Q: How can a binder hold a mostly helical site where nonpolar and sulfur-bearing side chains lie beside acidic ones? The former favor burial, while the latter need water or polar partners. The target is an HMA domain-containing protein from Candidatus Woesebacteria, and the binder is a nanobody.

Target: MAIFSKNLETKKTTFQIQGMHCVSCAMCIDGCLEDTPGVIKAETIFSKSLTIVSYNPKQLTTEKVKEIIEKVGYHVTSTLDSSS

Starting nanobody: EVQLQASGGGLVQAGGSLRLSCAASRSISDFAVNGWYRQAPGKQRELVASINHRGKTYYPDSVKGRFAISRDNAENTVYLQMNSLKPEDTAVYYCNTFDAGGRQFWGQGTQVTVSS

A: Each round compares a variant with the template, the best design so far. All structures and outcomes are computed predictions, so real binding may differ. Numbering runs sequentially along each chain, not by an antibody scheme.

Q: The binder's Asn52, in CDR2, rests against target Met27 and hydrogen-bonds to its backbone. Should we expect improvement from threonine in place of Asn52?

A: No, expect a decline. The variant has no reliable placement on the target; in this setting, the shorter threonine may miss that backbone.

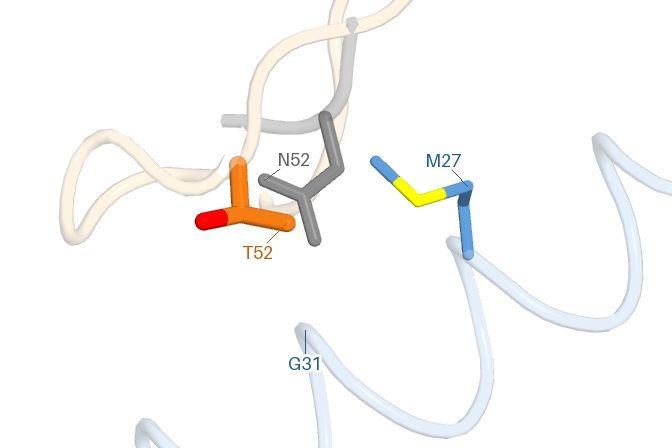
Threonine in place of Asn52 near target Met27 and Gly31, with the old side chain gray, the new one orange and target residues blue. Each close-up shows one of several predicted models, with close polar atoms joined by dashes; the text counts only contacts that most of the models share.

Q: Val33 in CDR1 nestles against target Ser24, Met27 and Cys28. Summarise the consequence of isoleucine in place of Val33.

A: Reduced binding is predicted, with the docking left uncertain. Even one extra carbon may crowd this spot.

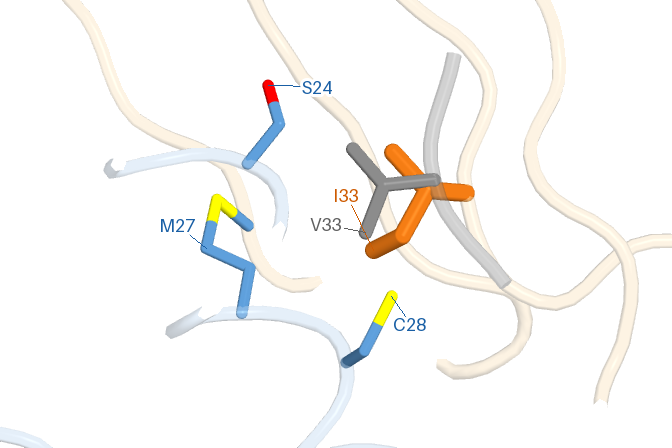
Isoleucine in place of Val33, with target Ser24, Met27 and Cys28.

Q: Ile51 in CDR2 only grazes target Met27. Does valine in place of Ile51 improve affinity?

A: No, predicted affinity is about steady, and the template stays. Valine grazes Met27 too, suggesting that the lost carbon contributes little.

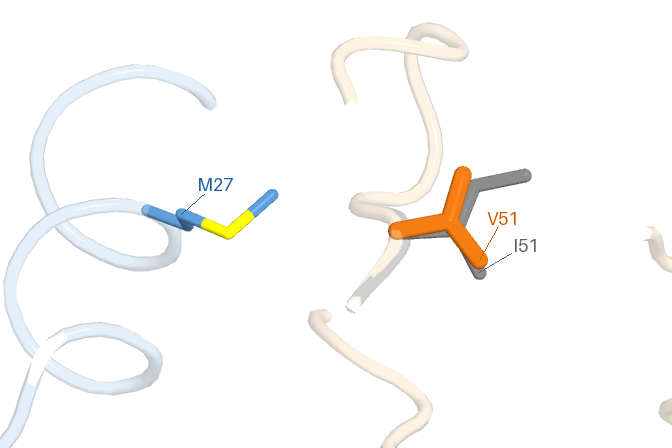
Valine in place of Ile51, with target Met27.

Q: His53 in CDR2 lies against target Gly31 and Asp35, hydrogen-bonding to the latter. Should isoleucine in place of His53 help?

A: No, expect a decline. No clear binding arrangement emerges, perhaps because isoleucine offers the aspartate no hydrogen bond.

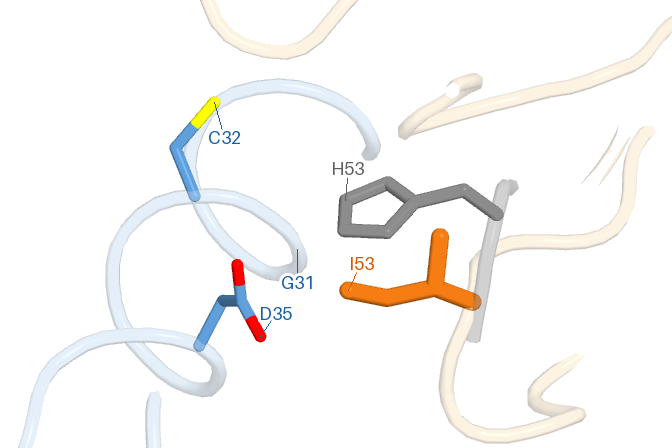
Isoleucine in place of His53, with target Gly31, Cys32 and Asp35.

Q: Phe98 in CDR3 meets target Cys22 and, like the binder's Val33, target Ser24 and Cys28. What follows from phenylalanine in place of Val33 with leucine in place of Phe98?

A: Weaker predicted binding, with no dependable geometry. Moving the aromatic bulk may spoil the fit, but either substitution could be responsible.

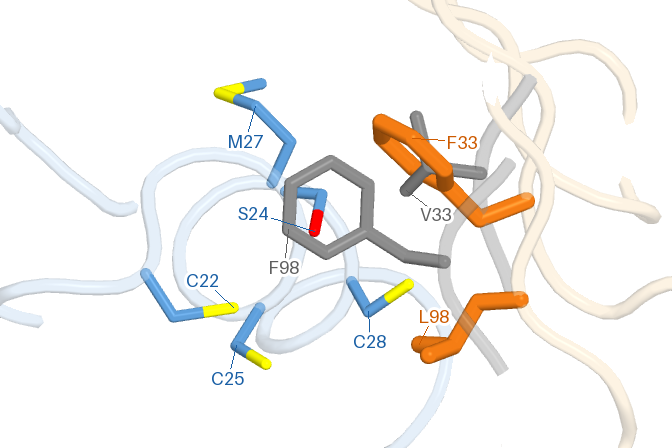
Phenylalanine in place of Val33 and leucine in place of Phe98, with target Cys22, Ser24, Cys25, Met27 and Cys28.

Q: Tyr58 in CDR2 leans on target Val23. Tell me whether phenylalanine in place of Tyr58 raises affinity.

A: No, modelled affinity is about the same, so tyrosine stays. Phenylalanine keeps the contact, which suggests that the hydroxyl adds little.

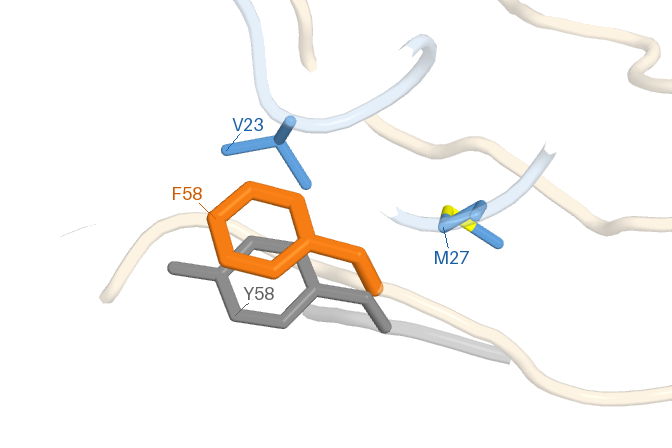
Phenylalanine in place of Tyr58, with target Val23 and Met27.

Q: Ser50 in CDR2 hydrogen-bonds to target Ser24 and touches target Met27, both also partners of the binder's Val33. Would tyrosine in place of Ser50 with isoleucine in place of Val33 improve things?

A: No, a decline is expected, and the complex is poorly defined. The isoleucine is already unfavorable alone, so tyrosine's share is unknown.

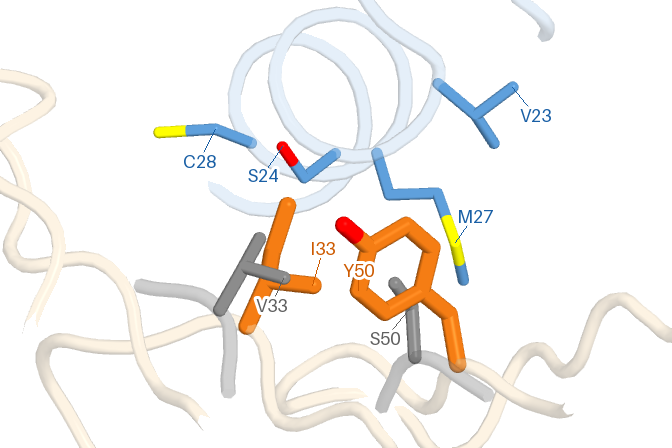
Isoleucine in place of Val33 and tyrosine in place of Ser50, with target Val23, Ser24, Met27 and Cys28.

Q: In CDR2, His53 hydrogen-bonds to target Asp35, and Lys56 forms a salt bridge with target Asp30. Summarise the effect of lysine in place of His53 with arginine in place of Lys56.

A: Reduced binding is predicted, without a trustworthy orientation. Positive charge alone apparently does not satisfy these acids; length and shape may matter too.

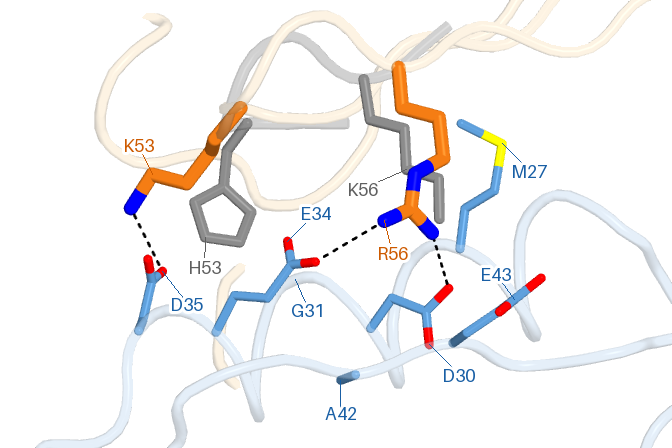
Lysine in place of His53 and arginine in place of Lys56, with target residues including Asp30, Glu34 and Asp35.

Q: The binder's Asn52 still bonds to the backbone of target Met27, and its His53 to target Asp35. Does threonine in place of Asn52 with asparagine in place of His53 improve affinity?

A: Yes, predicted affinity improves greatly, and this becomes the template. Thr52 sits against target Gly31 and hydrogen-bonds to target Glu34, while Asn53 keeps contact and a hydrogen bond with Asp35.

Elsewhere, binder Ala32 gains contact with target Gly31 and Cys32, and binder Arg54 trades its Asp35 salt bridge for a hydrogen bond to the Glu34 backbone. Binder Val33 loses target Ser24, and framework Leu47 loses target Val23. The smaller pair may let the nanobody settle toward the acidic end of the helix. Threonine alone is unfavorable and asparagine is untested alone, so the gain is best assigned to the pair.

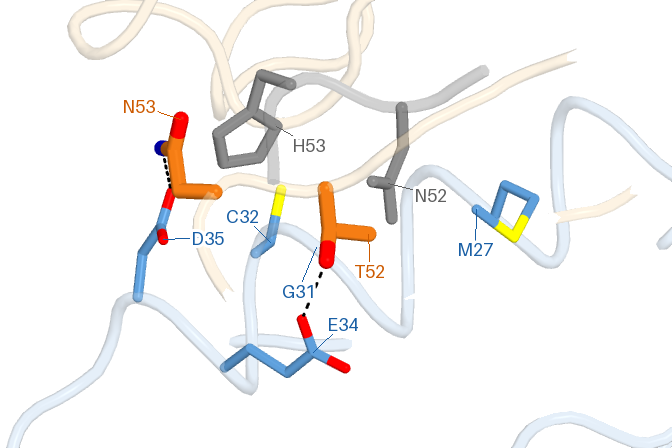
Threonine in place of Asn52 and asparagine in place of His53, with target Met27, Gly31, Cys32, Glu34 and Asp35.

Q: Ala32 in CDR1 now touches target Gly31 and Cys32. Should we expect a gain from methionine in place of Ala32?

A: No, expect a steep decline, with no settled docking. Glycine allows a close approach to the helix, probably leaving little room for a long side chain.

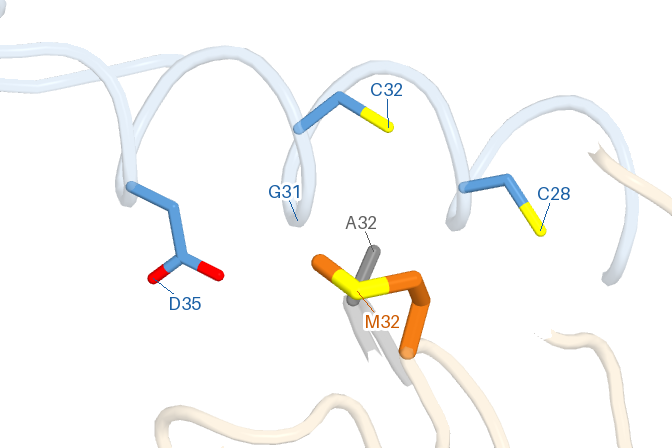
Methionine in place of Ala32, with target Cys28, Gly31, Cys32 and Asp35.

Q: Binder Ser50 now just brushes target Met27, while binder Phe98 meets target Ser24 and Cys28. What is the consequence of methionine in place of Ser50 with glutamine in place of Phe98?

A: Enhanced binding is predicted, and both enter the template. Met50 lies against Ser24 and Met27, while Gln98 retains Cys28. Flexible methionine may fill space that serine leaves open, though neither substitution is tested separately.

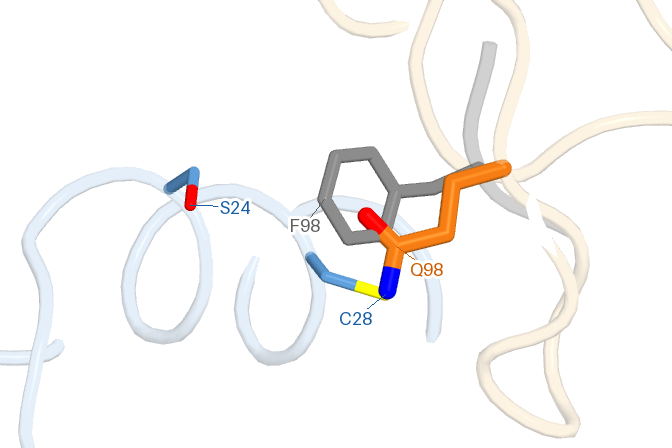
Glutamine in place of Phe98, with target Ser24 and Cys28.

Q: Phe31 in CDR1 has only marginal contact with target Asp35. Does leucine in place of Phe31 raise affinity?

A: No, predicted affinity drops. Leucine's contact is similarly marginal, so the contacts do not explain the loss.

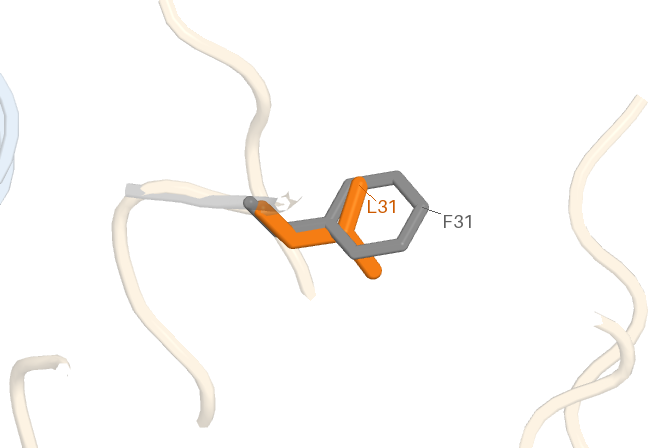
Leucine in place of Phe31, with no target residue close enough to draw.

Q: Binder Lys56 now touches target Met27, forms salt bridges with target Asp30 and Glu34, and hydrogen-bonds to the backbone of target Ala42. Should aspartate in place of Lys56 help?

A: No, expect a large decline. The variant cannot be placed reliably, probably because its carboxylate repels the acids that lysine attracts.

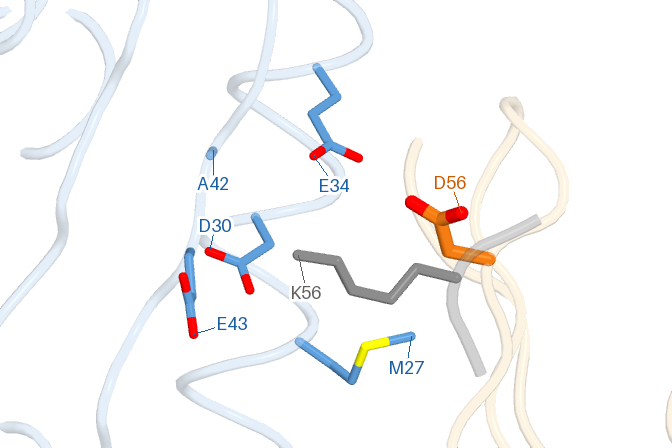
Aspartate in place of Lys56, with target Met27, Asp30, Glu34, Ala42 and Glu43.

Q: Ala100 in CDR3 skims target Cys32, Lys71 and Val72. Summarise the effect of tyrosine in place of Ala100.

A: Stronger binding is predicted, and tyrosine joins the template. It rests against target Cys32 and Asp35 and hydrogen-bonds to the aspartate. The ring probably spans a gap, bringing a hydroxyl within reach of the acid.

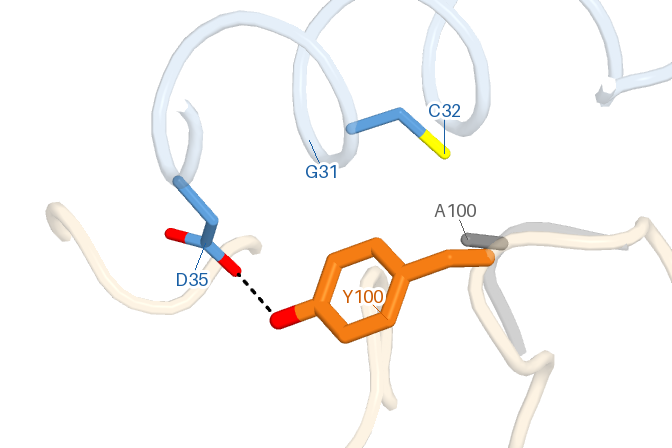
Tyrosine in place of Ala100, with target Gly31, Cys32 and Asp35.

Q: In CDR2, Asn53 bonds to target Asp35, while Arg54 lies along target Glu34 and hydrogen-bonds to the target backbone at Glu34, Val39 and Ile40. Does lysine in place of Asn53 with asparagine in place of Arg54 improve affinity?

A: No, predicted affinity falls sharply, and the interface becomes uncertain. Asparagine probably lacks arginine's reach, though the lysine may also fit poorly.

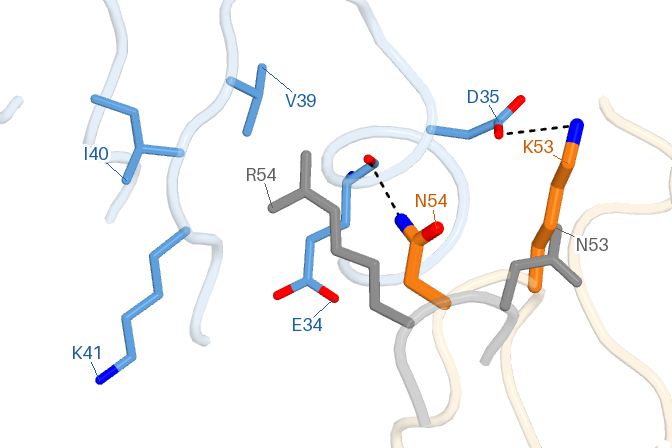
Lysine in place of Asn53 and asparagine in place of Arg54, with target Glu34, Asp35, Val39, Ile40 and Lys41.

Q: In CDR1, Ala32 meets target Gly31 and Cys32, and Val33 meets target Met27 and Cys28. Would leucine in place of Ala32 with tyrosine in place of Val33 be an improvement?

A: No, expect a severe decline, with no convincing complex. Crowding is plausible, since each position also fares worse when enlarged alone.

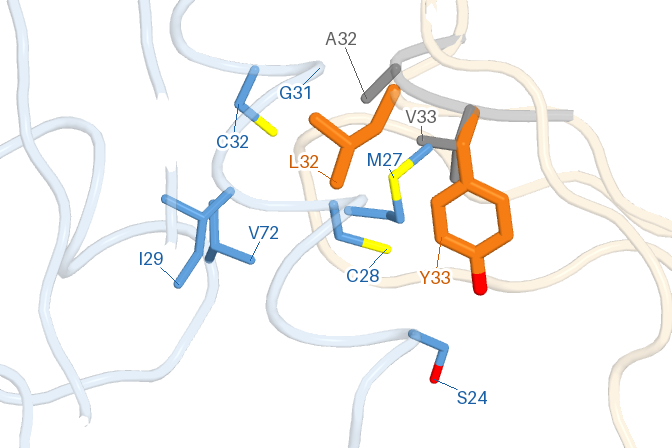
Leucine in place of Ala32 and tyrosine in place of Val33, laid onto the earlier design's pose near target Met27, Cys28, Gly31 and Cys32.

Q: Binder Arg54 holds the target backbone, and binder Lys56 pairs with target Asp30 and Glu34. What follows from phenylalanine in place of Arg54 with methionine in place of Lys56?

A: Greatly reduced binding is predicted, and the orientation is unresolved. Together these substitutions remove positive charges and hydrogen-bond donors, which nonpolar bulk apparently cannot replace.

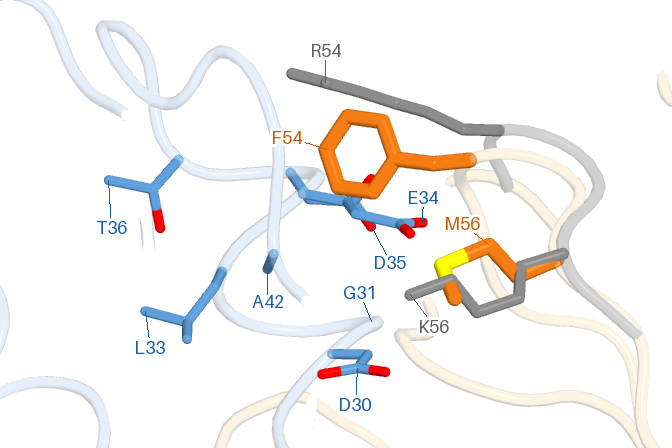
Phenylalanine in place of Arg54 and methionine in place of Lys56, laid onto the earlier design's pose near target Asp30, Glu34, Asp35 and Ala42.

Q: Binder Val33 rests on target Met27 and Cys28, while binder Ile51 hardly reaches Met27. Does asparagine in place of Val33 with valine in place of Ile51 raise affinity?

A: No, modelled affinity drops steeply, with no secure placement. The Ile51 substitution is about neutral on the starting design, so suspicion falls on asparagine, a polar amide facing a nonpolar patch.

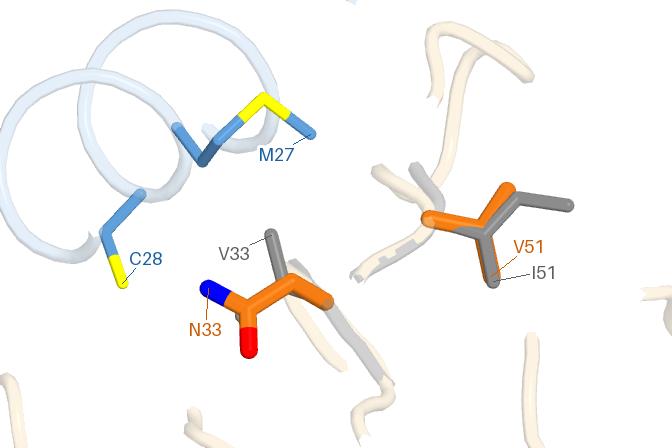
Asparagine in place of Val33 and valine in place of Ile51, laid onto the earlier design's pose near target Met27 and Cys28.

Q: Which design is best overall?

A: The template carrying Met50, Thr52, Asn53, Gln98 and Tyr100. It is predicted to be far better than the start, with a confidently modelled interface.

Final nanobody: EVQLQASGGGLVQAGGSLRLSCAASRSISDFAVNGWYRQAPGKQRELVAMITNRGKTYYPDSVKGRFAISRDNAENTVYLQMNSLKPEDTAVYYCNTQDYGGRQFWGQGTQVTVSS

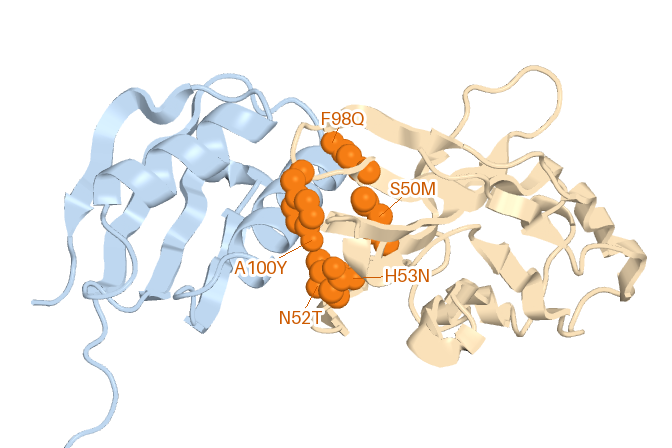
The whole final complex, with the target pale blue, the binder pale orange and side chains that differ from the start as orange spheres.

Q: What does this target want from a binder?

A: Against the helix, the predictions favor compact nonpolar side chains: binder Ala32 over target Gly31 and Cys32, and binder Val33 over target Met27 and Cys28. Nearby, they favor the binder's Met50 and Gln98 as a pair, and accept either tyrosine or phenylalanine at position 58 beside target Val23.

At the acidic patch, they favor well-placed polar partners. The binder's Thr52 and Asn53, taken together, engage target Glu34 and Asp35, and its Tyr100 also reaches Asp35. Long, positive side chains suit binder positions 54 and 56, with arginine bonding to the target backbone and lysine bridging target Asp30 and Glu34.

They disfavor extra bulk at binder positions 32 and 33, leucine at 31, isoleucine at 53, an acid at 56, nonpolar replacements at 54 and 56 together, and probably a polar residue at 33.